The binder covered a mostly helical face of its target, a bacterial DUF86 domain-containing protein, where hydrophobic side chains lie among lysines, an arginine and several acids. The starting design was a 66-residue minibinder with three helices.

Target sequence: MQLNERDKSYIYDMLTYSNEIIDIIKDENHASFLSNRVKRLAVERLIEIIGEAANHISEEVINKNDDIPWSKIIGLRNKIVHDYGEILTDRIWLIASKSIPELINLLNSKKFI

Starting binder: SERERFLESFARKVKKLSDEQLKDQYDFAVDAFQFLLSNPFAKPESISDELAVALILLAEIIRRNA

Predicted starting complex, target first:
């Protein structure tokens, strides 16, 4: 599938930052991640950036790839709420450890890049 | 197990959420679950983890409105 350069750039950003999350947490488990505020804050920001990039994807790409849940990906930027303490960290851990790897697999399967 | 400890700890933290926070976290968990459920590459254990989180949040919503 051929994309225009703007859509390519946003998908490249989504993949790049998703892989950065994987690298940040690769030596962590739930308990160690809870105690690492620096990694938590970095992953939170990367999740927000991934959602923002998805929000810029053209309707043409979205409509041709409706098997990708674009609205859920975009929603990631809106669900990071400050000051929920450990509950937010638990949620970020699941997103980073479970959803992000599957997002990478999904985007790669489409061969956008 | 690590999963059991995670879910038990999560359930305790959920009881401390305000009603607004609880609704926001439930909506977020449903979105994460639906993302994984609609993804043909998602592993069953990832789907199960997000479902468990959503159910814990829902149970607390129900308990508060009982």
């Amino acid at each position: 599938m051929q994309l225009n350069e703007r859509d390519k750039s946003y998908i490249y950003d989504m993949l790049t930052y998703s892989n950065e999350i994987i690298d940040i947490i690769k030596d962590e488990n739930h308990a160690s991640f809870l105690s690492n505020r620096v990694k938590r804050l970095a992953v939170e920001r990367l999740i927000e950036i991934i959602g923002e990039a998805a929000n810029h994807i053209s309707e043409e790409v979205i409509n041709k790839n409706d098997d990708i849940p674009w609205s859920k990906i975009i929603g990631l930027r809106n669900k990071i709420v400050h000051d929920y303490g450990e509950i937010l960290t638990d949620r970020i851990w699941l997103i980073a450890s479970k959803s992000i790897p599957e997002l990478i697999n999904l985007l790669n399967s489409k061969k956008f890049i | 197990s690590e999963r059991e400890r995670f879910l038990e700890s999560f359930a305790r933290k959920v009881k401390k959420l305000s009603d607004e926070q609880l609704k926001d976290q439930y909506d977020f968990a449903v979105d994460a679950f639906q993302f994984l459920l609609s993804n043909p590459f998602a592993k069953p254990e990832s789907i199960s983890d997000e479902l468990a989180v959503a159910l814990i949040l829902l149970a607390e919503i129900i308990r508060r409105n009982a």

All structures and binding effects described here were computed, not measured. Each mutant was built on and compared with the reference, the best design so far. Replacements are always in the binder; His30, Leu34 and residues numbered above 66 belong to the target.

## Mutant 1: Ala29→Arg + Leu36→Asn + Asn39→Lys

In helix 2, Ala29 grazed target Arg91 and Leu36 rested against Glu102. Loop residue Asn39 touched Leu106 and hydrogen-bonded to Glu102's backbone. The mutant was predicted to bind more weakly and could not be placed reliably. Lost leucine packing or repulsion from Arg91 may have contributed.

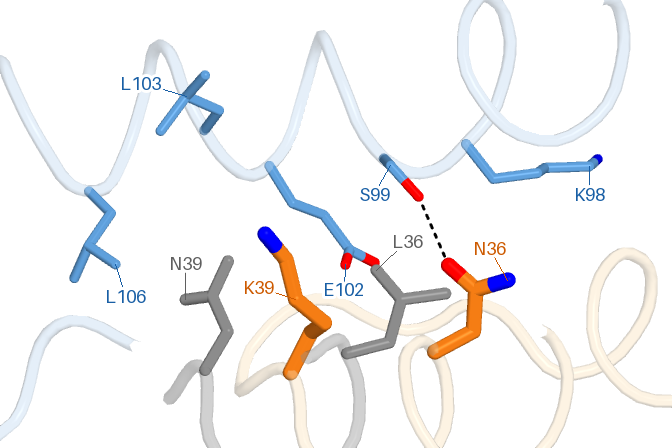
Asn39→Lys and Leu36→Asn near target Glu102 and Leu106, with old side chains gray, new ones orange and target residues blue. These views use one predicted model apiece and draw its polar contacts as dashes; the discussion ignores those that don't recur across predictions.

## Mutant 2: Lys13→Asn + Ala32→Leu

Lys13, in helix 1, touched target Ile87 and formed salt bridges with Glu86 and Asp90; Ala32 skimmed Arg91. Predicted binding was essentially unchanged. Asn13 kept only Ile87, while Leu32 reached Ile95. Either the salt bridges were dispensable or new packing offset their loss.

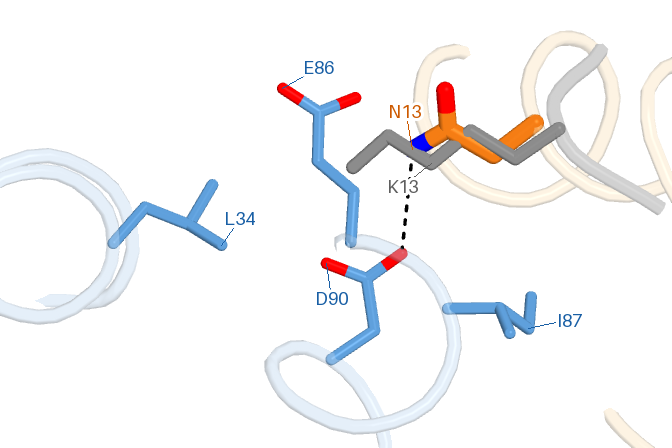
Lys13→Asn beside target Glu86, Ile87 and Asp90.

## Mutant 3: Lys13→Leu + Asn39→Lys

These replacements removed the lysine facing target Glu86 and Asp90 and the asparagine bonded to Glu102's backbone. Predicted binding was reduced, and the binding mode became uncertain. Asn39→Lys had now featured in two setbacks, though never alone.

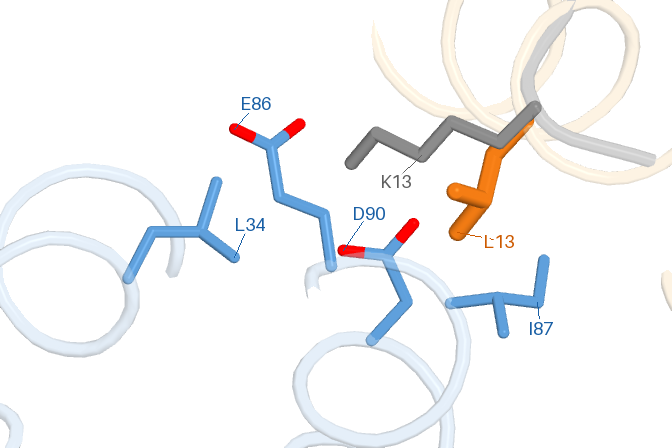
Lys13→Leu, overlaid on the earlier pose, near target Glu86, Ile87 and Asp90.

## Mutant 4: Pro40→Met + Phe41→Leu + Val53→Ala

In the loop, Pro40 brushed target Leu106 and Phe41 covered Asn105, Leu106 and Ser109. Val53, in helix 3, met Arg91 and Leu94. The set was predicted to be tolerated. Met40 found no lasting partner, Leu41 kept only Asn105 and Ala53 hardly reached the target, suggesting that the original contacts mattered little.

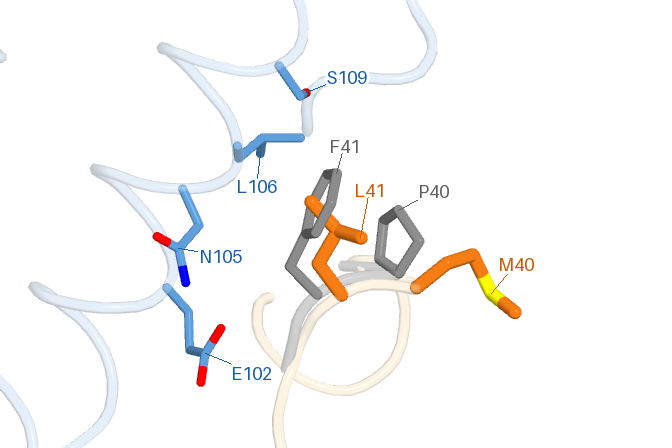
Phe41→Leu and Pro40→Met near target Asn105, Leu106 and Ser109.

## Mutant 5: Gln21→Trp + Phe28→Arg

Along helix 2, Gln21 touched target Tyr84, and Phe28 lay against Lys79, Arg91 and Ile95. The pair was predicted to be damaging, leaving no dependable pose. Arginine may have been repelled by the two basic target residues, or tryptophan may have been too bulky.

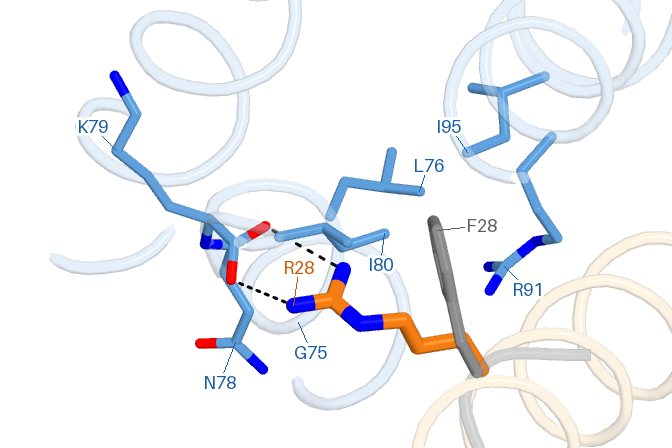
Phe28→Arg among target Lys79, Arg91 and Ile95.

## Mutant 6: Asp24→Thr + Phe41→Met

Asp24 lightly touched target Tyr84, while Phe41 spanned Asn105, Leu106 and Ser109. Predicted binding stayed about level. Thr24 met Val81, Gln21 left Tyr84 and Met41 retained only Asn105. Again, the ring at 41 seemed unnecessary.

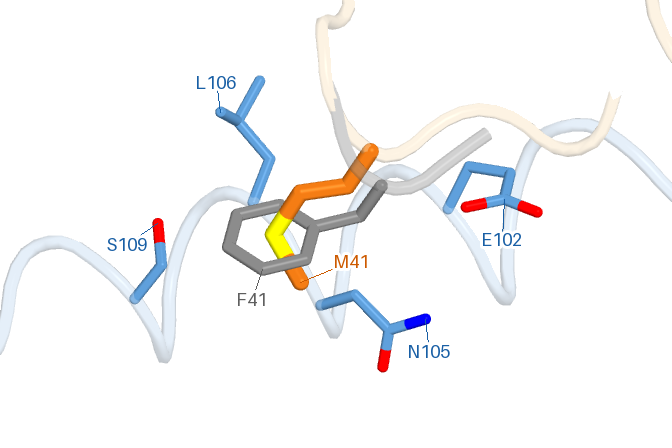
Phe41→Met near target Asn105, Leu106 and Ser109.

## Mutant 7: Asn39→Val + Phe41→Asn

Both loop residues contacted target Leu106, and Asn39 also bonded to Glu102's backbone. This mutant was predicted to bind far more tightly and became the reference. Val39 leaned on Glu102, Asn41 only grazed it, and binder Ser38 gained contact with Pro69. The loop may have seated better, though neither replacement was tested alone.

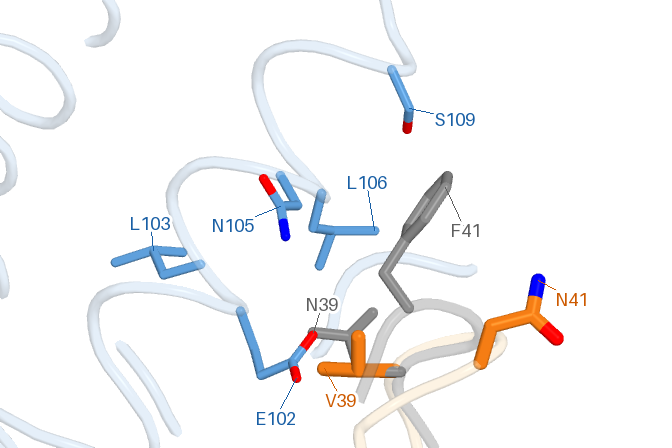
Asn39→Val and Phe41→Asn near target Glu102, Asn105 and Leu106.

## Mutant 8: Asp27→Glu + Lys43→Ile

Asp27 sat at the edge of target Lys79, and loop residue Lys43 hydrogen-bonded through its backbone to Glu102. Predicted binding was reduced. Both contacts survived, so they do not explain the decline; losing a positive charge near Glu102 is one possibility.

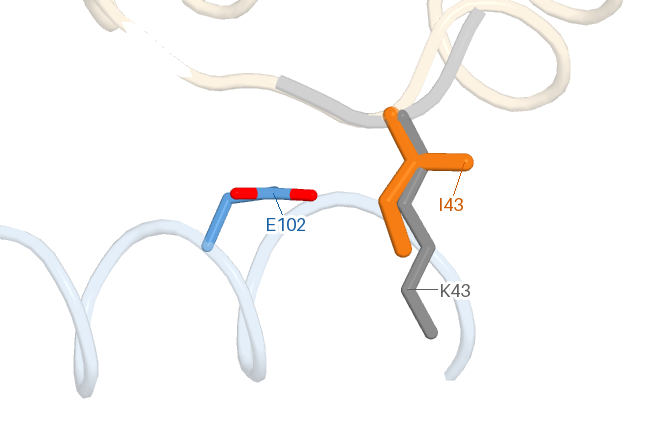
Lys43→Ile beside target Glu102.

## Mutant 9: Lys13→Ile + Ala29→Asp

Lys13 paired with target Glu86 and Asp90, and Ala29 just reached Arg91. The replacements were predicted to be severely damaging, with no trustworthy placement. Since asparagine had been tolerated at 13, lost salt bridges seem an incomplete explanation. A hydrophobic residue may suit those acids poorly, or position 29 may lack room.

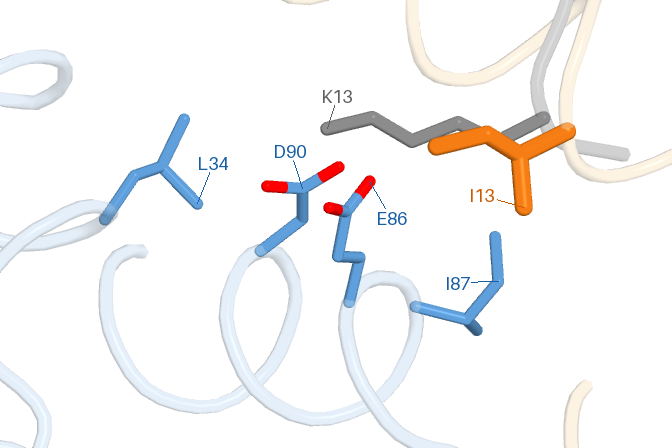
Lys13→Ile near target Glu86 and Asp90.

## Mutant 10: Leu36→Thr + Pro40→Lys

Leu36 lay against target Ser99 and Glu102, while Pro40 skimmed Leu106. Predicted binding was greatly reduced, and the pose was unresolved. Proline had been expendable in mutant 4, whereas both mutants with a polar residue at 36 suffered, hinting that leucine's nonpolar bulk mattered.

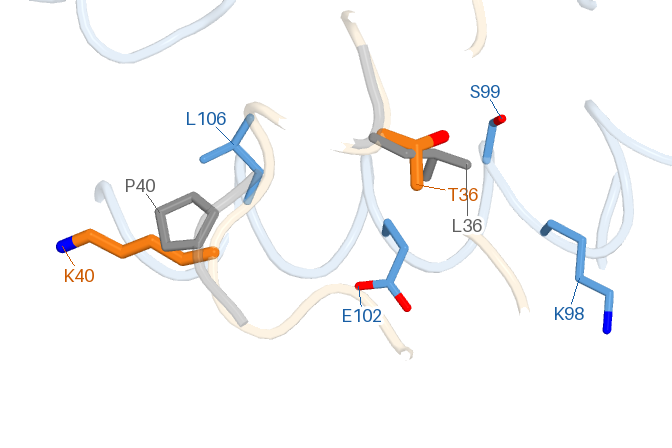
Leu36→Thr and Pro40→Lys near target Ser99, Glu102 and Leu106.

## Mutant 11: Val14→Ala + Ser38→Ala

Val14 brushed target Ile87, and Ser38, ending helix 2, touched Pro69. The pair was predicted to be advantageous and was carried forward. Both contacts persisted, and binder Lys13 gained packing against Ile87. Alanine favors helices, and its methyl group plausibly suited proline's nonpolar ring.

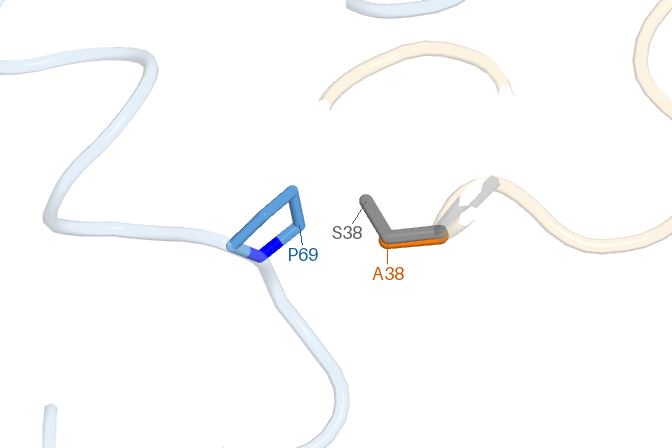
Ser38→Ala beside target Pro69.

## Mutant 12: Asp24→Ala + Phe35→Leu

Asp24 now hydrogen-bonded to target Tyr84, and Phe35 nestled among Pro69, Lys72, Ile73, Ser99 and Leu103. Much weaker binding was predicted. Ala24 lost the bond, and Leu35 held only Lys72 and Ile73. With threonine tolerated at 24 earlier, an underfilled pocket at 35 was the likelier cause.

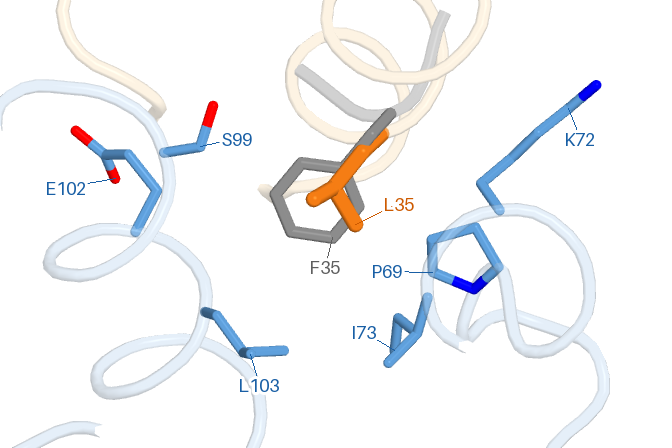
Phe35→Leu among target Pro69, Lys72, Ile73, Ser99 and Leu103.

## Mutant 13: Ala14→Leu + Phe28→Leu

Ala14 lay just within reach of target Ile87; Phe28 contacted Lys79, Ile80, Leu88, Arg91 and Ile95. The mutant was predicted to bind more weakly. Leu28 lost Ile80 and Leu88, while Leu14 added no real packing. Thinner coverage at 28 or crowding at 14 could have been responsible.

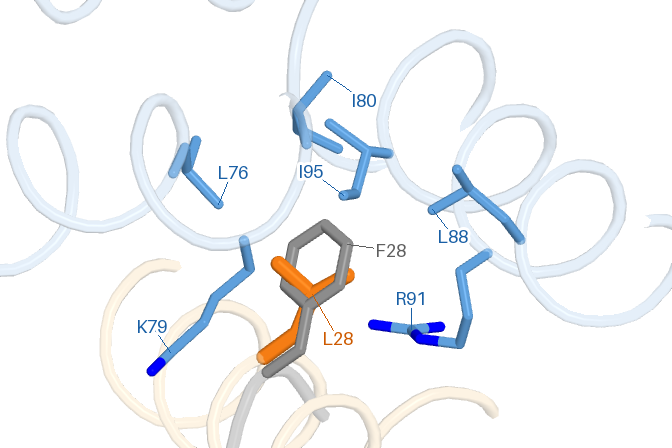
Phe28→Leu near target Ile80, Leu88, Arg91 and Ile95.

## Mutant 14: Phe10→Ser + Leu17→Trp

Phe10, in helix 1, covered target Ile87, Asp90 and Arg91, and Leu17 met Ile87 from the following loop. Predicted binding fell sharply, with no credible pose. Serine probably left a gap over Ile87, though tryptophan may also have clashed.

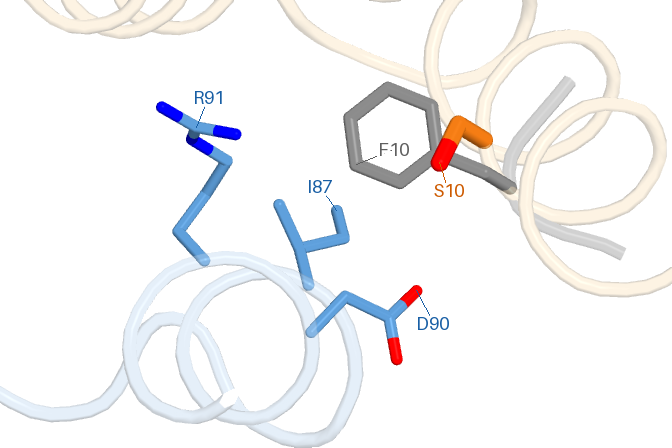
Phe10→Ser near target Ile87, Asp90 and Arg91.

## Mutant 15: Phe10→Asn + Phe28→Ile + Glu50→Asp

All three original residues contacted target Arg91, the phenylalanines by packing and Glu50 through a salt bridge. The combination was predicted to be highly damaging. Asn10 hydrogen-bonded to Arg91 but left Ile87, Ile28 kept only Lys79 and Arg91, and the shorter Asp50 lost the bridge. One hydrogen bond apparently could not offset these losses.

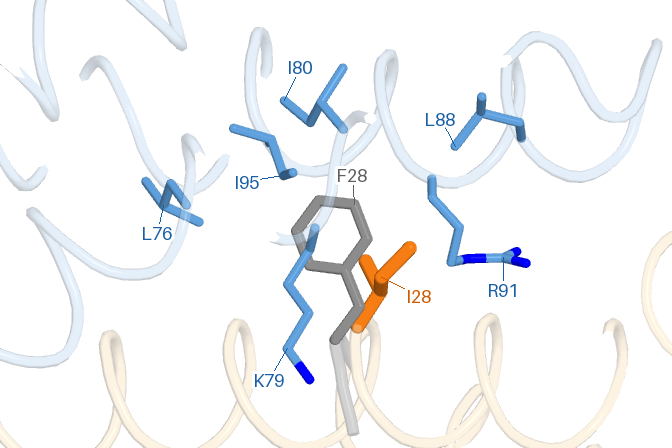
Phe28→Ile near target Lys79, Arg91 and Ile95.

## Mutant 16: Gln25→Ile + Ala32→Val + Phe33→Tyr

In helix 2, Gln25 touched target Tyr84, Ala32 grazed Arg91 and Ile95, and Phe33 had no consistent partner. Predicted binding was improved, making this the reference. Ile25 settled against Arg91 as Phe28 left it, Val32 met Ile95, and Tyr33 still lacked steady contact. Added nonpolar packing may have helped, although leucine had also reached Ile95 in mutant 2 without a net gain.

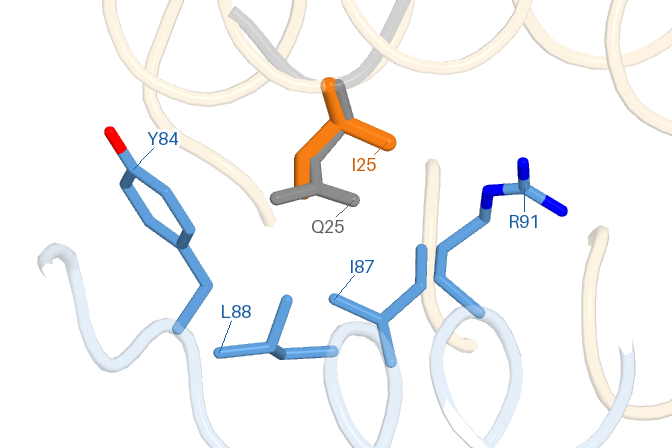
Gln25→Ile near target Tyr84 and Arg91.

## Mutant 17: Phe28→Asp + Asp49→Ala + Val53→Asn

Phe28 rested on target Lys79, Ile80 and Ile95, Asp49 formed a salt bridge with Lys98, and Val53 touched Arg91. The trio was predicted to be tolerated but was not kept. Asp28 formed a salt bridge with Arg91, Asn53 hydrogen-bonded to it, and Ala49 met Leu94. Polar pairing seemingly compensated for the missing ring.

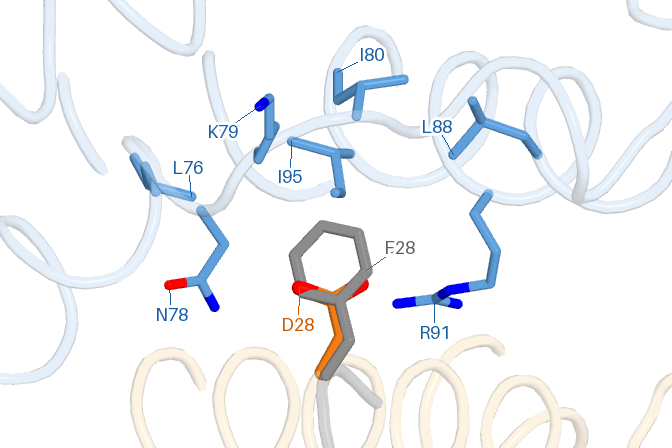
Phe28→Asp near target Lys79, Arg91 and Ile95.

## What the target wants

The best design was mutant 16, which also carried the replacements from mutants 7 and 11. It was predicted to bind far more tightly than the starting binder, with a confidently modelled interface.

Final binder: SERERFLESFARKAKKLSDEQLKDIYDFAVDVYQFLLAVPNAKPESISDELAVALILLAEIIRRNA

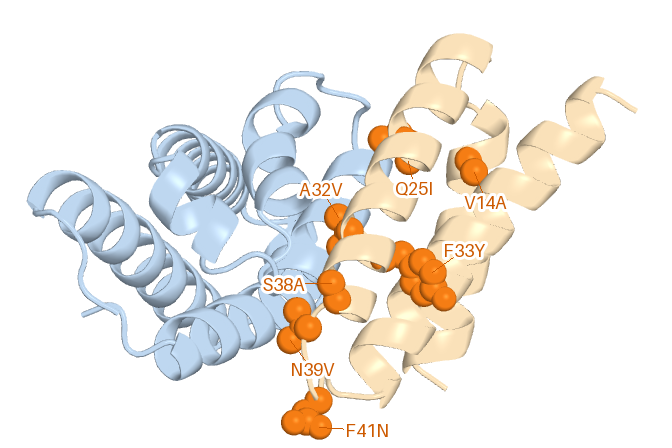
The final complex, with the target pale blue, the binder pale orange and side chains that differ from the start as orange spheres.

Because replacements came in groups, preferences at single positions remain inferences. The predictions favored large hydrophobic residues at the heart of the interface: Phe10 over target Ile87, Phe35 between Pro69, Ile73 and Leu103, and Leu36 against Ser99 and Glu102. Position 28 accepted phenylalanine or, in the company of mutant 17's other changes, an aspartate paired with Arg91.

Around these, they favored compact nonpolar side chains: Ala14, Ile25, Val32, Ala38 and Val39, the last together with Asn41. The best design also kept salt bridges from binder Lys13, Asp31, Asp49 and Glu50 to target Asp90, Lys72, Lys98 and Arg91, respectively, though those from 13 and 49 appeared negotiable.

The predictions argued against smaller residues at 10 and 35, polar ones at 36, hydrophobic ones at 13, charges at 29, lysine at 39, and arginine, leucine or isoleucine at 28.